User: What surface does this 79-residue minibinder cover on its target, a GFA family protein from Alphaproteobacteria?

Target: MSKIEGGCLCGSIRYTSDTDPVMVVNCYCENCRKNSGSTHSFNLGMPFGSVTVTGDTIATYVDTTGASGQPFNRHFCSNCGTHFRSEGPAYEGIEMIKGGTLDNPEPFAPVAHIWCEQKLSWVSVPEGAPTFPRNPQ

Starting design: GLEELFDELARRVLAVFRKVFRRRRGGRVTDEEMEAFVREVRRRARRVFDEYLAAGGAGLSLEQFQTLVFLHLNPWVFQ

Predicted starting complex, target first:
């Protein structure tokens, strides 16, 4: 069983969980690109309330820019800027950990790839992996 | 078989949402509401599976299928 442990770049925020993720997904949409500062977001969906977070620098951006218009609470470190978690009404039952903030992300390879209609053409997805133009229908 | 897979997925989804109802809503749901939710989860799981196979999918691991079902339940999570 792989342990969920991670935190921000500066170490002020740490998190742990004894629970396995219920989803592991890459999203290639524009919002995810901008929020990650990368070509995509890498996400572990955790049962809501299953992640214990410690630290004094947790700050929140309330994001209403998504297609649904529903607010997201994006949690980041106010000292180093690391975006490590998001949750909100649109994430019923789930809180998202940004997989790049894990101490050991290797066991948590994405098992699905979504919003591929917005994926940059020079970014590759593993052959045979489930891919979807948007969310799975 | 397939019914066992759908049952396992429904159990995993129910376990997650039972915890959520206690933590986020501060209360309990009725048995009737929970049964309706479980039926909806099973219906969506079958649709996801059927549509993936119809699109030429070669098969899904339990982990892949679980991810797709949870994405179906939260369709507005990503854009």
């Amino acid at each position: 069983m792989s342990k969920i442990e991670g935190g921000c770049l500066c170490g002020s925020i740490r998190y742990t969980s004894d629970t396995d993720p219920v989803m592991v997904v890459n999203c290639y949409c524009e919002n995810c690109r901008k929020n990650s500062g990368s070509t995509h977001s890498f996400n572990l969906g955790m049962p809501f309330g299953s992640v214990t977070v410690t630290g004094d620098t947790i700050a929140t951006y309330v994001d209403t820019t998504g297609a649904s218009g529903q607010p997201f609470n994006r949690h980041f470190c106010s000292n180093c800027g690391t975006h490590f978690r998001s949750e909100g009404p649109a994430y019923e039952g789930i809180e998202m950990i940004k997989g790049g903030t894990l101490d050991n992300p290797e066991p948590f390879a994405p098992v699905a790839h979504i919003w591929c209609e917005q994926k940059l053409s020079w970014v590759s997805v593993p052959e045979g992996a489930p891919t979807f133009p948007r969310n799975p229908q | 078989g397939l019914e066992e897979l759908f049952d396992e997925l429904a159990r995993r989804v129910l376990a997650v949402f039972r915890k959520v109802f206690r933590r986020r809503r501060g209360g309990r749901v009725t048995d009737e509401e929970m049964e309706a939710f479980v039926r909806e989860v099973r219906r969506r799981a079958r649709r996801v599976f059927d549509e993936y196979l119809a699109a030429g999918g070669a098969g899904l691991s339990l982990e892949q299928f679980q991810t797709l079902v949870f994405l179906h339940l939260n369709p507005w999570v990503f854009q």

Reply: It covers a largely nonpolar patch of target strands, including Val22, Met23, Val24 and Ile94, and the surrounding loops. The binder's third helix lies across this patch, while its first helix meets the edge near target Pro47 and Glu92. All structures and binding effects here are a prediction model's presumably sensible estimates, not measurements.

User: What happens with the binder substitution V16Y?

Reply: Val16, in the first helix, rests against target Pro47 and Gly93. Tyrosine is predicted to be harmful, and the candidate cannot be placed reliably on the target. Its ring is probably too large for the space valine occupies.

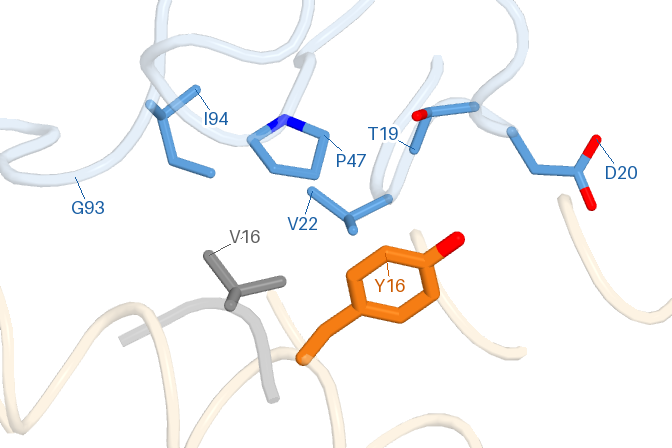
V16Y is shown with the old side chain in gray, the new one in orange, and target residues including Pro47 and Gly93 in blue. Here and below, any dashes link polar atoms that lie close in one sampled model; the text goes by what most predictions agree on, which may be fewer bonds.

User: And E63D?

Reply: Glu63, in the third helix, only grazes target Val111. Aspartate is predicted to be harmless but brings no gain, so it is not kept. It brushes the same residue, suggesting that shortening the acid matters little.

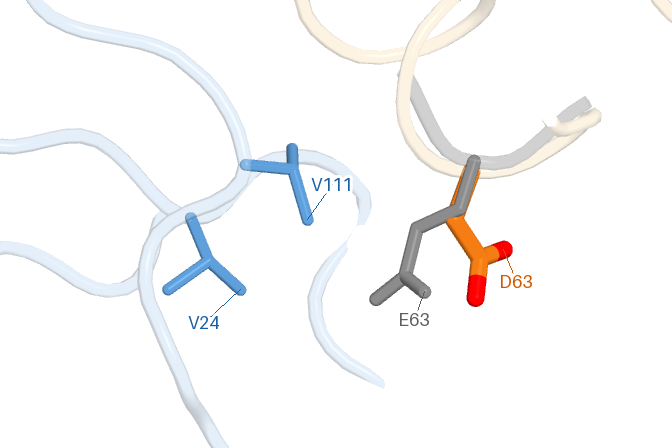
E63D is shown beside target Val24 and Val111.

User: What about reversing that charge with E63R?

Reply: Compared with Glu63 and its faint contact with target Val111, arginine is favored by the calculation, giving a new best design so far. It lies against target Val24 and Val111 and hydrogen bonds to the backbone of Pro107. Its long stem plausibly covers the valines while its tip donates a bond that a carboxylate cannot.

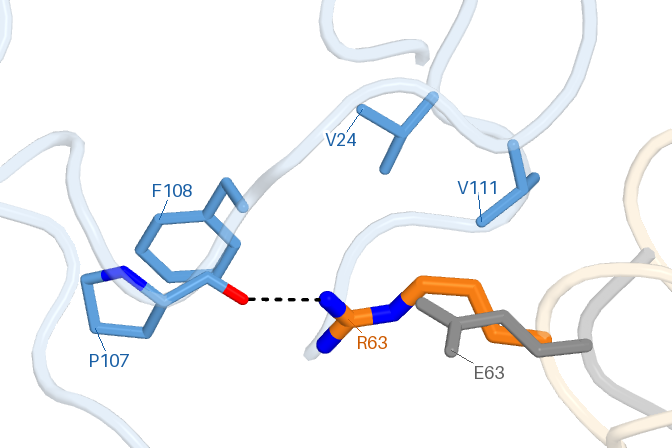
E63R appears with target Val24, Pro107, Phe108 and Val111.

User: With Arg63 in place, how does L71M fare?

Reply: Leu71, in the third helix, touches target Met23, Ile114 and Pro136. This candidate scores below the best design so far. Methionine reaches target Val25 and Ala112 but leaves Met23, and its flexible chain may fill the site less snugly than branched leucine.

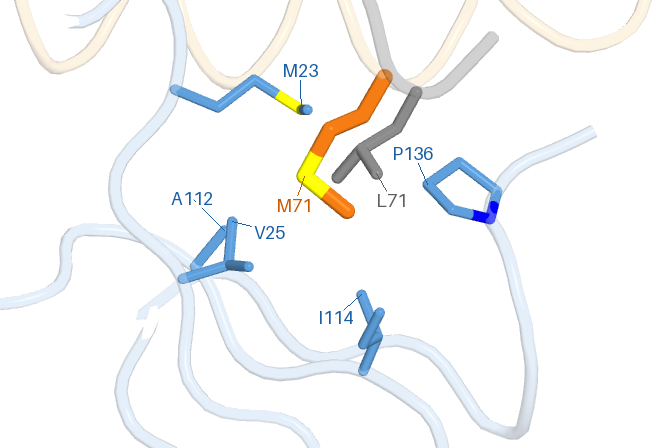
L71M is shown among target Met23, Val25, Ala112, Ile114 and Pro136.

User: What if Q66L and T67W come together?

Reply: In the third helix, Gln66 touches target Val22 and hydrogen bonds to the backbone of Pro21 and Val22. Thr67 sits against target Met23 and Val111 and bonds to the backbone of Val24. The pair is predicted to be very damaging, leaving no dependable binding arrangement. Lost hydrogen bonds and tryptophan's bulk could both contribute.

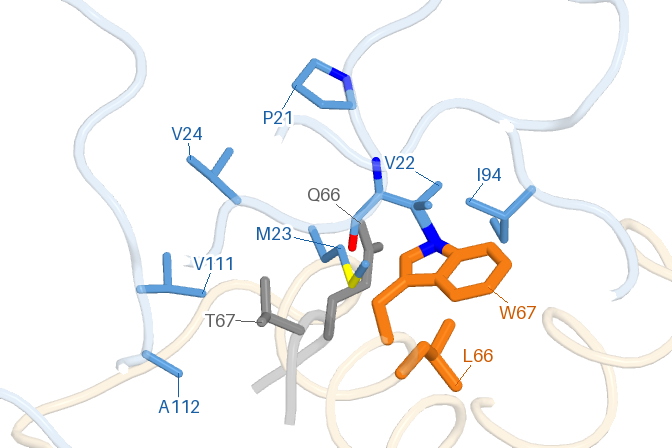
Q66L and T67W are shown near target Pro21, Val22, Met23 and Val24.

User: How about R23K with R44E?

Reply: Arg23, in the first helix, contacts target Pro47 and Phe48, bonding to the latter's backbone. Arg44, in the second, has no lasting target contact. The combination is disfavored by the calculation. Lysine merely skims target Phe48, and binder Glu44 remains out of contact. Lysine's shorter reach may matter, but the two effects cannot be separated.

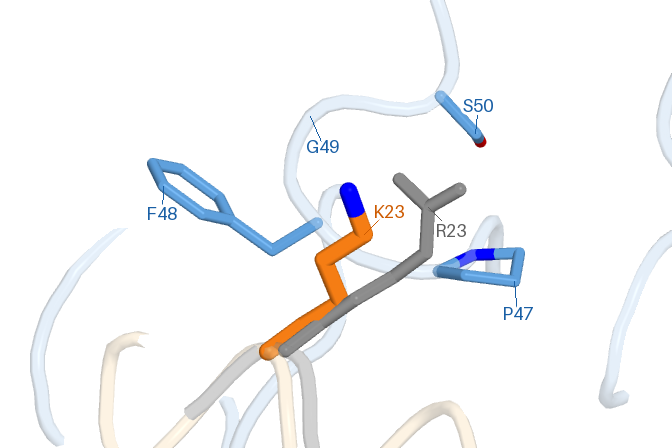
R23K is shown beside target Pro47, Phe48 and Gly49.

User: And F17Y with F70D?

Reply: Phe17, in the first helix, touches target Val22, while Phe70, in the third, covers target Val22, Met23 and Ile94. This candidate scores far below the best design so far, and its placement is uncertain. Burying an acid against nonpolar residues is a likely cost, though the tyrosine may contribute.

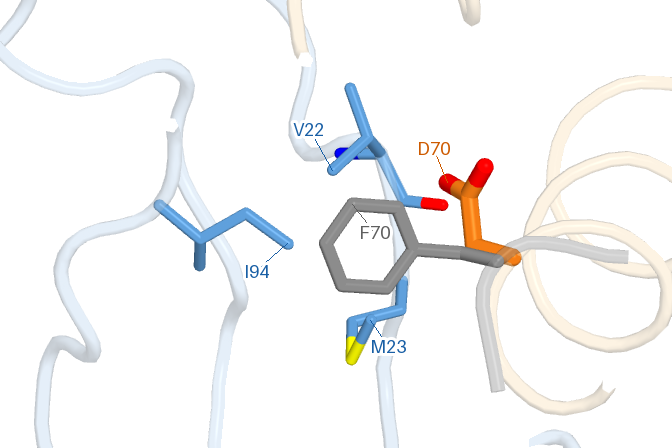
F70D appears with target Val22, Met23 and Ile94.

User: What does T67I do alone?

Reply: Thr67 combines contact with target Met23 and Val111 with a hydrogen bond to the Val24 backbone. Isoleucine is predicted to be very harmful, and no trustworthy complex emerges. Like tryptophan earlier, it is larger and lacks the hydroxyl, suggesting that this site needs a small hydrogen-bonding side chain.

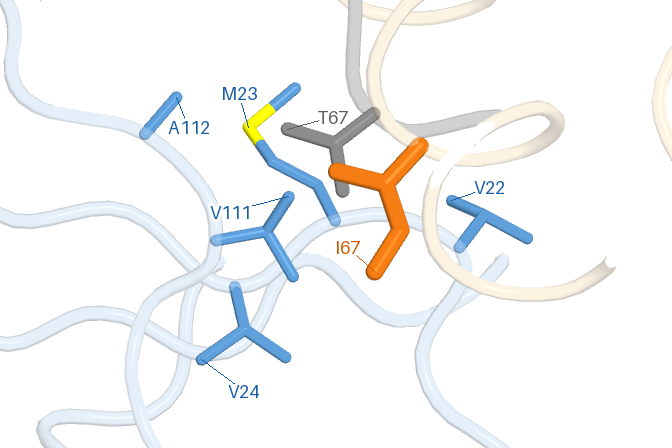
T67I is shown near target Met23, Val24 and Val111.

User: What about F78Y?

Reply: Phe78, at the end of the third helix, sits among target Met23, Val25, Cys27, Asn43, Met96 and Ile114. The calculation disfavors tyrosine. It keeps much of that pocket, adding target Tyr91 and a bond from its own backbone to Trp115, but loses Val25 and Asn43. The hydroxyl may fit awkwardly in these mostly nonpolar surroundings.

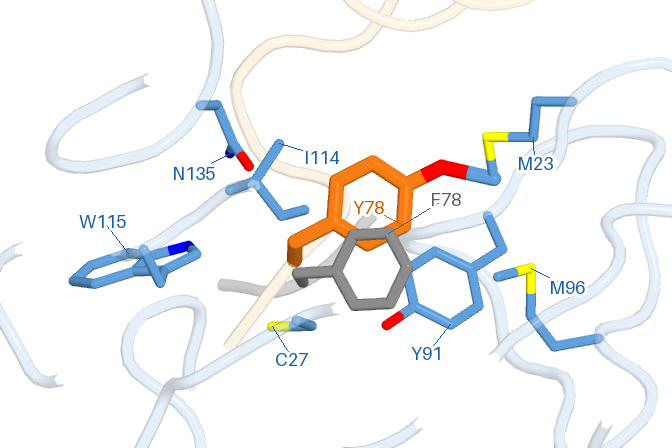
F78Y is shown among target Met23, Cys27, Tyr91, Met96, Ile114 and Trp115.

User: And R44A?

Reply: Arg44 makes no persistent contact with the target. Alanine is predicted to be harmful. It makes none either, and although binder Gln64 loses target Pro130 and binder His72 loses its bond to target Gln137, the contacts offer no direct explanation.

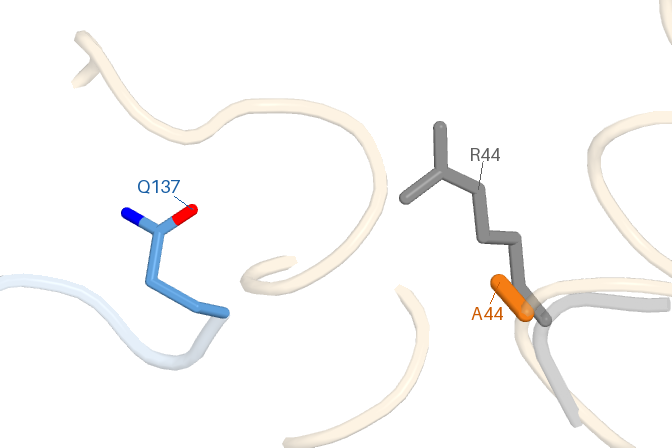
R44A is shown with target Gln137.

User: How does F70L compare?

Reply: Phe70 spans target Val22, Met23 and Ile94. Leucine is strongly disfavored by the calculation, which finds no convincing placement for the binder. Being nonpolar is apparently insufficient here, and the ring's breadth or flat shape probably matters.

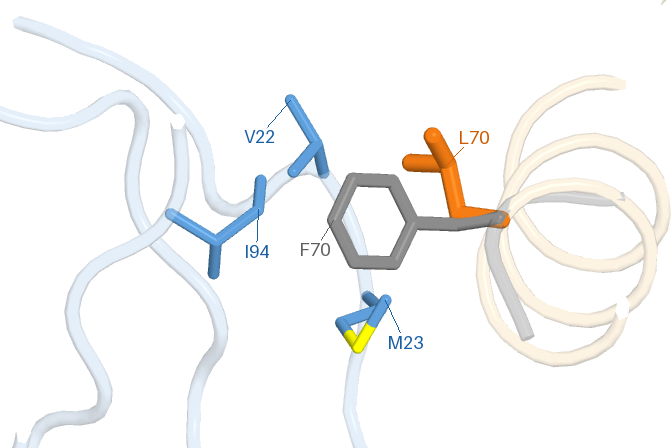
F70L appears beside target Val22, Met23 and Ile94.

User: What about F70I together with Q79Y?

Reply: Phe70 covers that same patch, while the terminal Gln79 lightly brushes target Gly66, Ala67, Phe72, Trp115 and Asn135. The candidate scores below the best design so far. The binder shifts, Ile70 keeps target Val22 and Met23 but misses Ile94, and binder Tyr79 finds no stable partner. Reduced coverage may be the cost, though neither substitution is isolated.

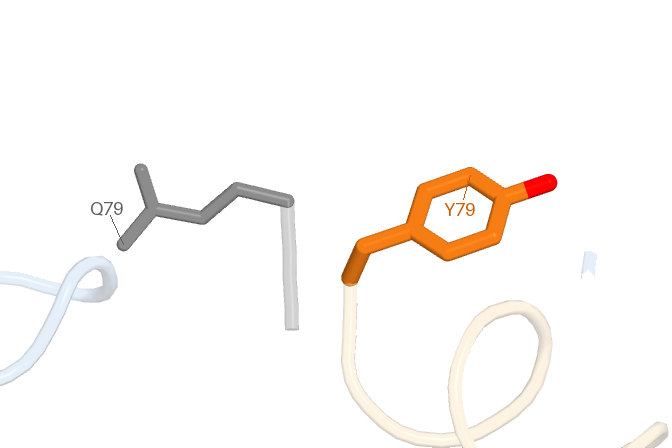
Q79Y is shown with the old binder laid onto the new pose and no target residue near enough to draw.

User: And A58Q?

Reply: Ala58 lies in the loop before the third helix, without a regular target contact. Glutamine is predicted to be damaging. It gains no partner itself, and binder His72 loses target Gln137 amid other rearrangements, but the cause is unclear.

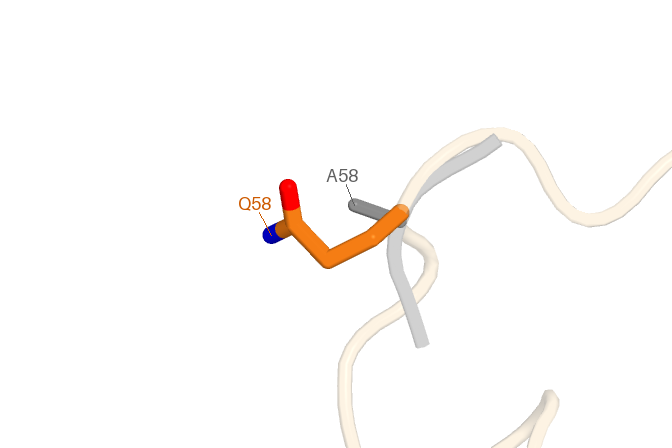
A58Q is shown with the old binder overlaid on the new pose and no target residue within drawing range.

User: What happens with L60Y and F78L?

Reply: Leu60, in that same loop, has no consistent target contact, while Phe78 occupies the pocket around target Met96 and Ile114. The pair is predicted to be highly advantageous and joins Arg63 in the best design so far. The binder repositions: Tyr60 grazes target Gly128 and Pro130, and Leu78 lies outside the pocket, against target Ala90. Binder Arg12 gains a salt bridge to target Asp20. The new seating may explain the gain, but neither substitution can take sole credit.

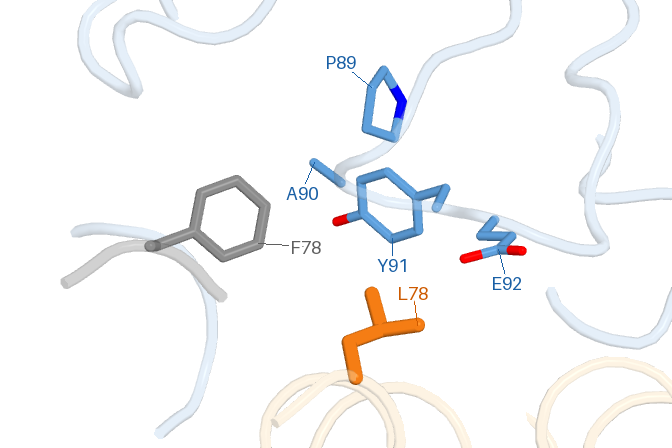
F78L is shown near target Pro89, Ala90 and Tyr91, with the old binder laid onto the new pose.

User: From there, what does N74F do?

Reply: Asn74, in the third helix, hydrogen bonds to the backbone of target Ala90. Phenylalanine is predicted to be tolerated, with about the same result, so asparagine stays. The ring meets target Tyr91 and Ile94, perhaps trading the bond for nonpolar contact of similar worth.

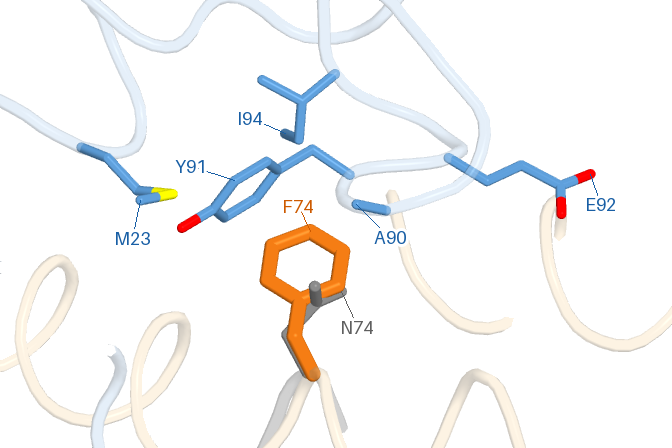
N74F appears with target Ala90, Tyr91 and Ile94.

User: And R23Y?

Reply: Arg23 now forms a salt bridge with target Glu92. Tyrosine scores far below it. The ring leans on target Phe48 and Gly93, the binder moves, and its Arg12 loses target Asp20. Giving up these charge pairings probably outweighs the new contacts.

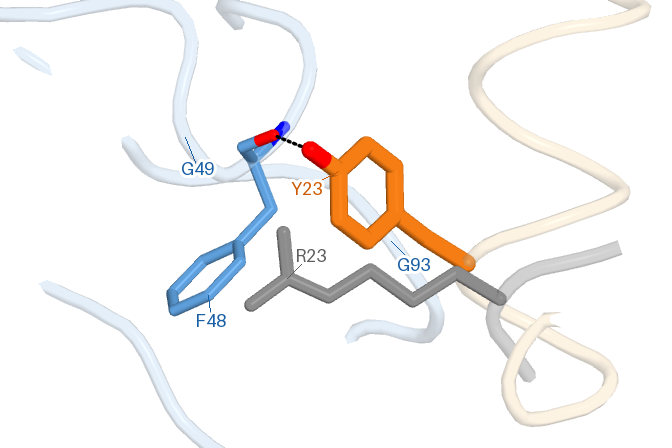
R23Y is shown near target Phe48, Gly49 and Gly93, with the old binder overlaid on the new pose.

User: What about L78E?

Reply: Leu78 rests on target Ala90. Glutamate is predicted to be very damaging. It hydrogen bonds to the backbone of target Ala67, and its own backbone bonds to target Tyr91, but the binder shifts and loses the salt bridge to target Asp20. Accommodating the charge may pull the helix into a poorer position.

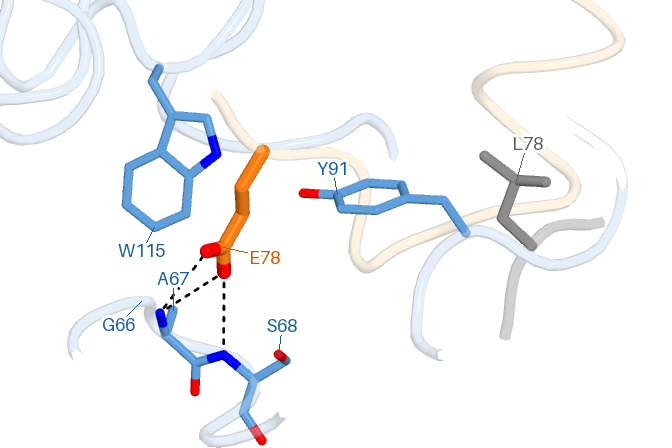
L78E is shown near target Ala67 and Tyr91, with the old binder laid onto the new pose.

User: How does Q66T fare?

Reply: Gln66 touches target Val22 and bonds to the backbone of Pro21 and Val22. Threonine is predicted to be helpful and is carried forward. It gives up those bonds but still touches target Val22, which binder Val16 now reaches too. A compact side chain may let the helices settle closer to the target.

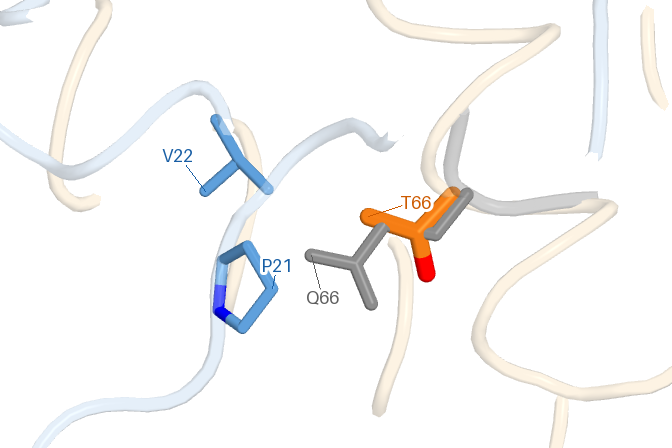
Q66T is shown beside target Pro21 and Val22.

User: And G57F?

Reply: Gly57, in the loop before the third helix, has no sustained target contact. The calculation favors phenylalanine, so it is kept. Its ring lies against target Pro130, as binder Tyr60 now does, and binder Arg63 gains a salt bridge to target Asp20. Aromatic faces pair well with proline rings, which plausibly anchors this loop.

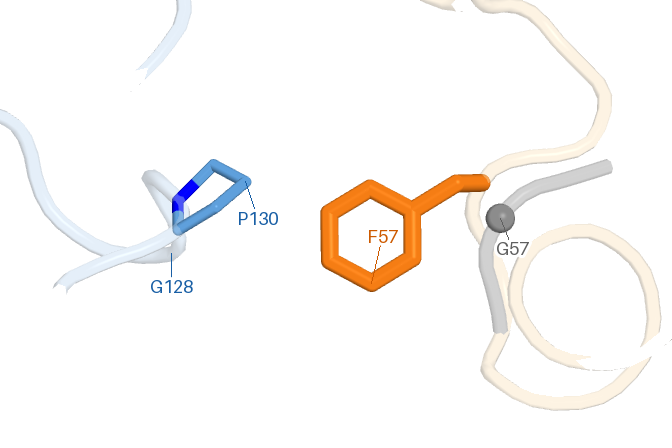
G57F appears with target Gly128 and Pro130.

User: Which candidate is best overall?

Reply: The one carrying G57F, L60Y, E63R, Q66T and F78L. It scores far above the start and has a confidently predicted interface.

Final design: GLEELFDELARRVLAVFRKVFRRRRGGRVTDEEMEAFVREVRRRARRVFDEYLAAGFAGYSLRQFTTLVFLHLNPWVLQ

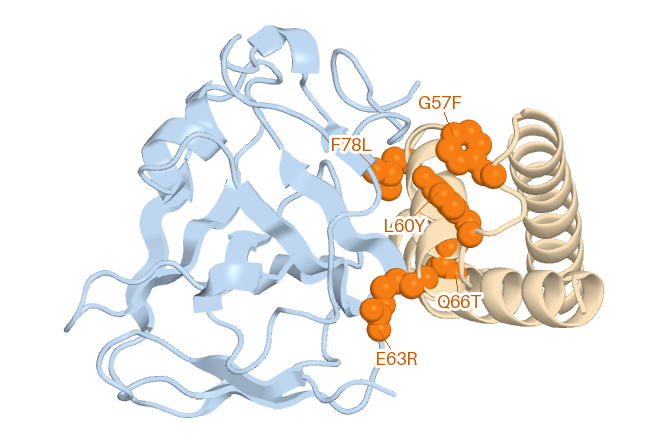
The whole final complex is shown with the target in pale blue, the binder in pale orange, and side chains that differ from the start as orange spheres.

User: What does this target want from a binder?

Reply: The predictions favor a third helix fitted closely to the target strand from Val22 to Val25. On the binder, that means a compact Thr66, a Thr67 that hydrogen bonds to the target backbone, a broad aromatic ring at 70 and a branched leucine at 71. A long, positive Arg63 reaches target Asp20 and the Pro107 backbone.

Around that core, they favor a small nonpolar residue at binder position 16, first-helix arginines facing target Asp20 and Glu92, and loop aromatics against target Pro130. Binder Leu78 is favored in combination with Tyr60, while position 74 accepts asparagine or phenylalanine.

They argue against bulky replacements at binder positions 16 and 67, removing the ring at 70, methionine at 71, tyrosine at 23, and tyrosine or glutamate at 78. Even Arg44 and Ala58, which lack direct target partners, should not be assumed free to change.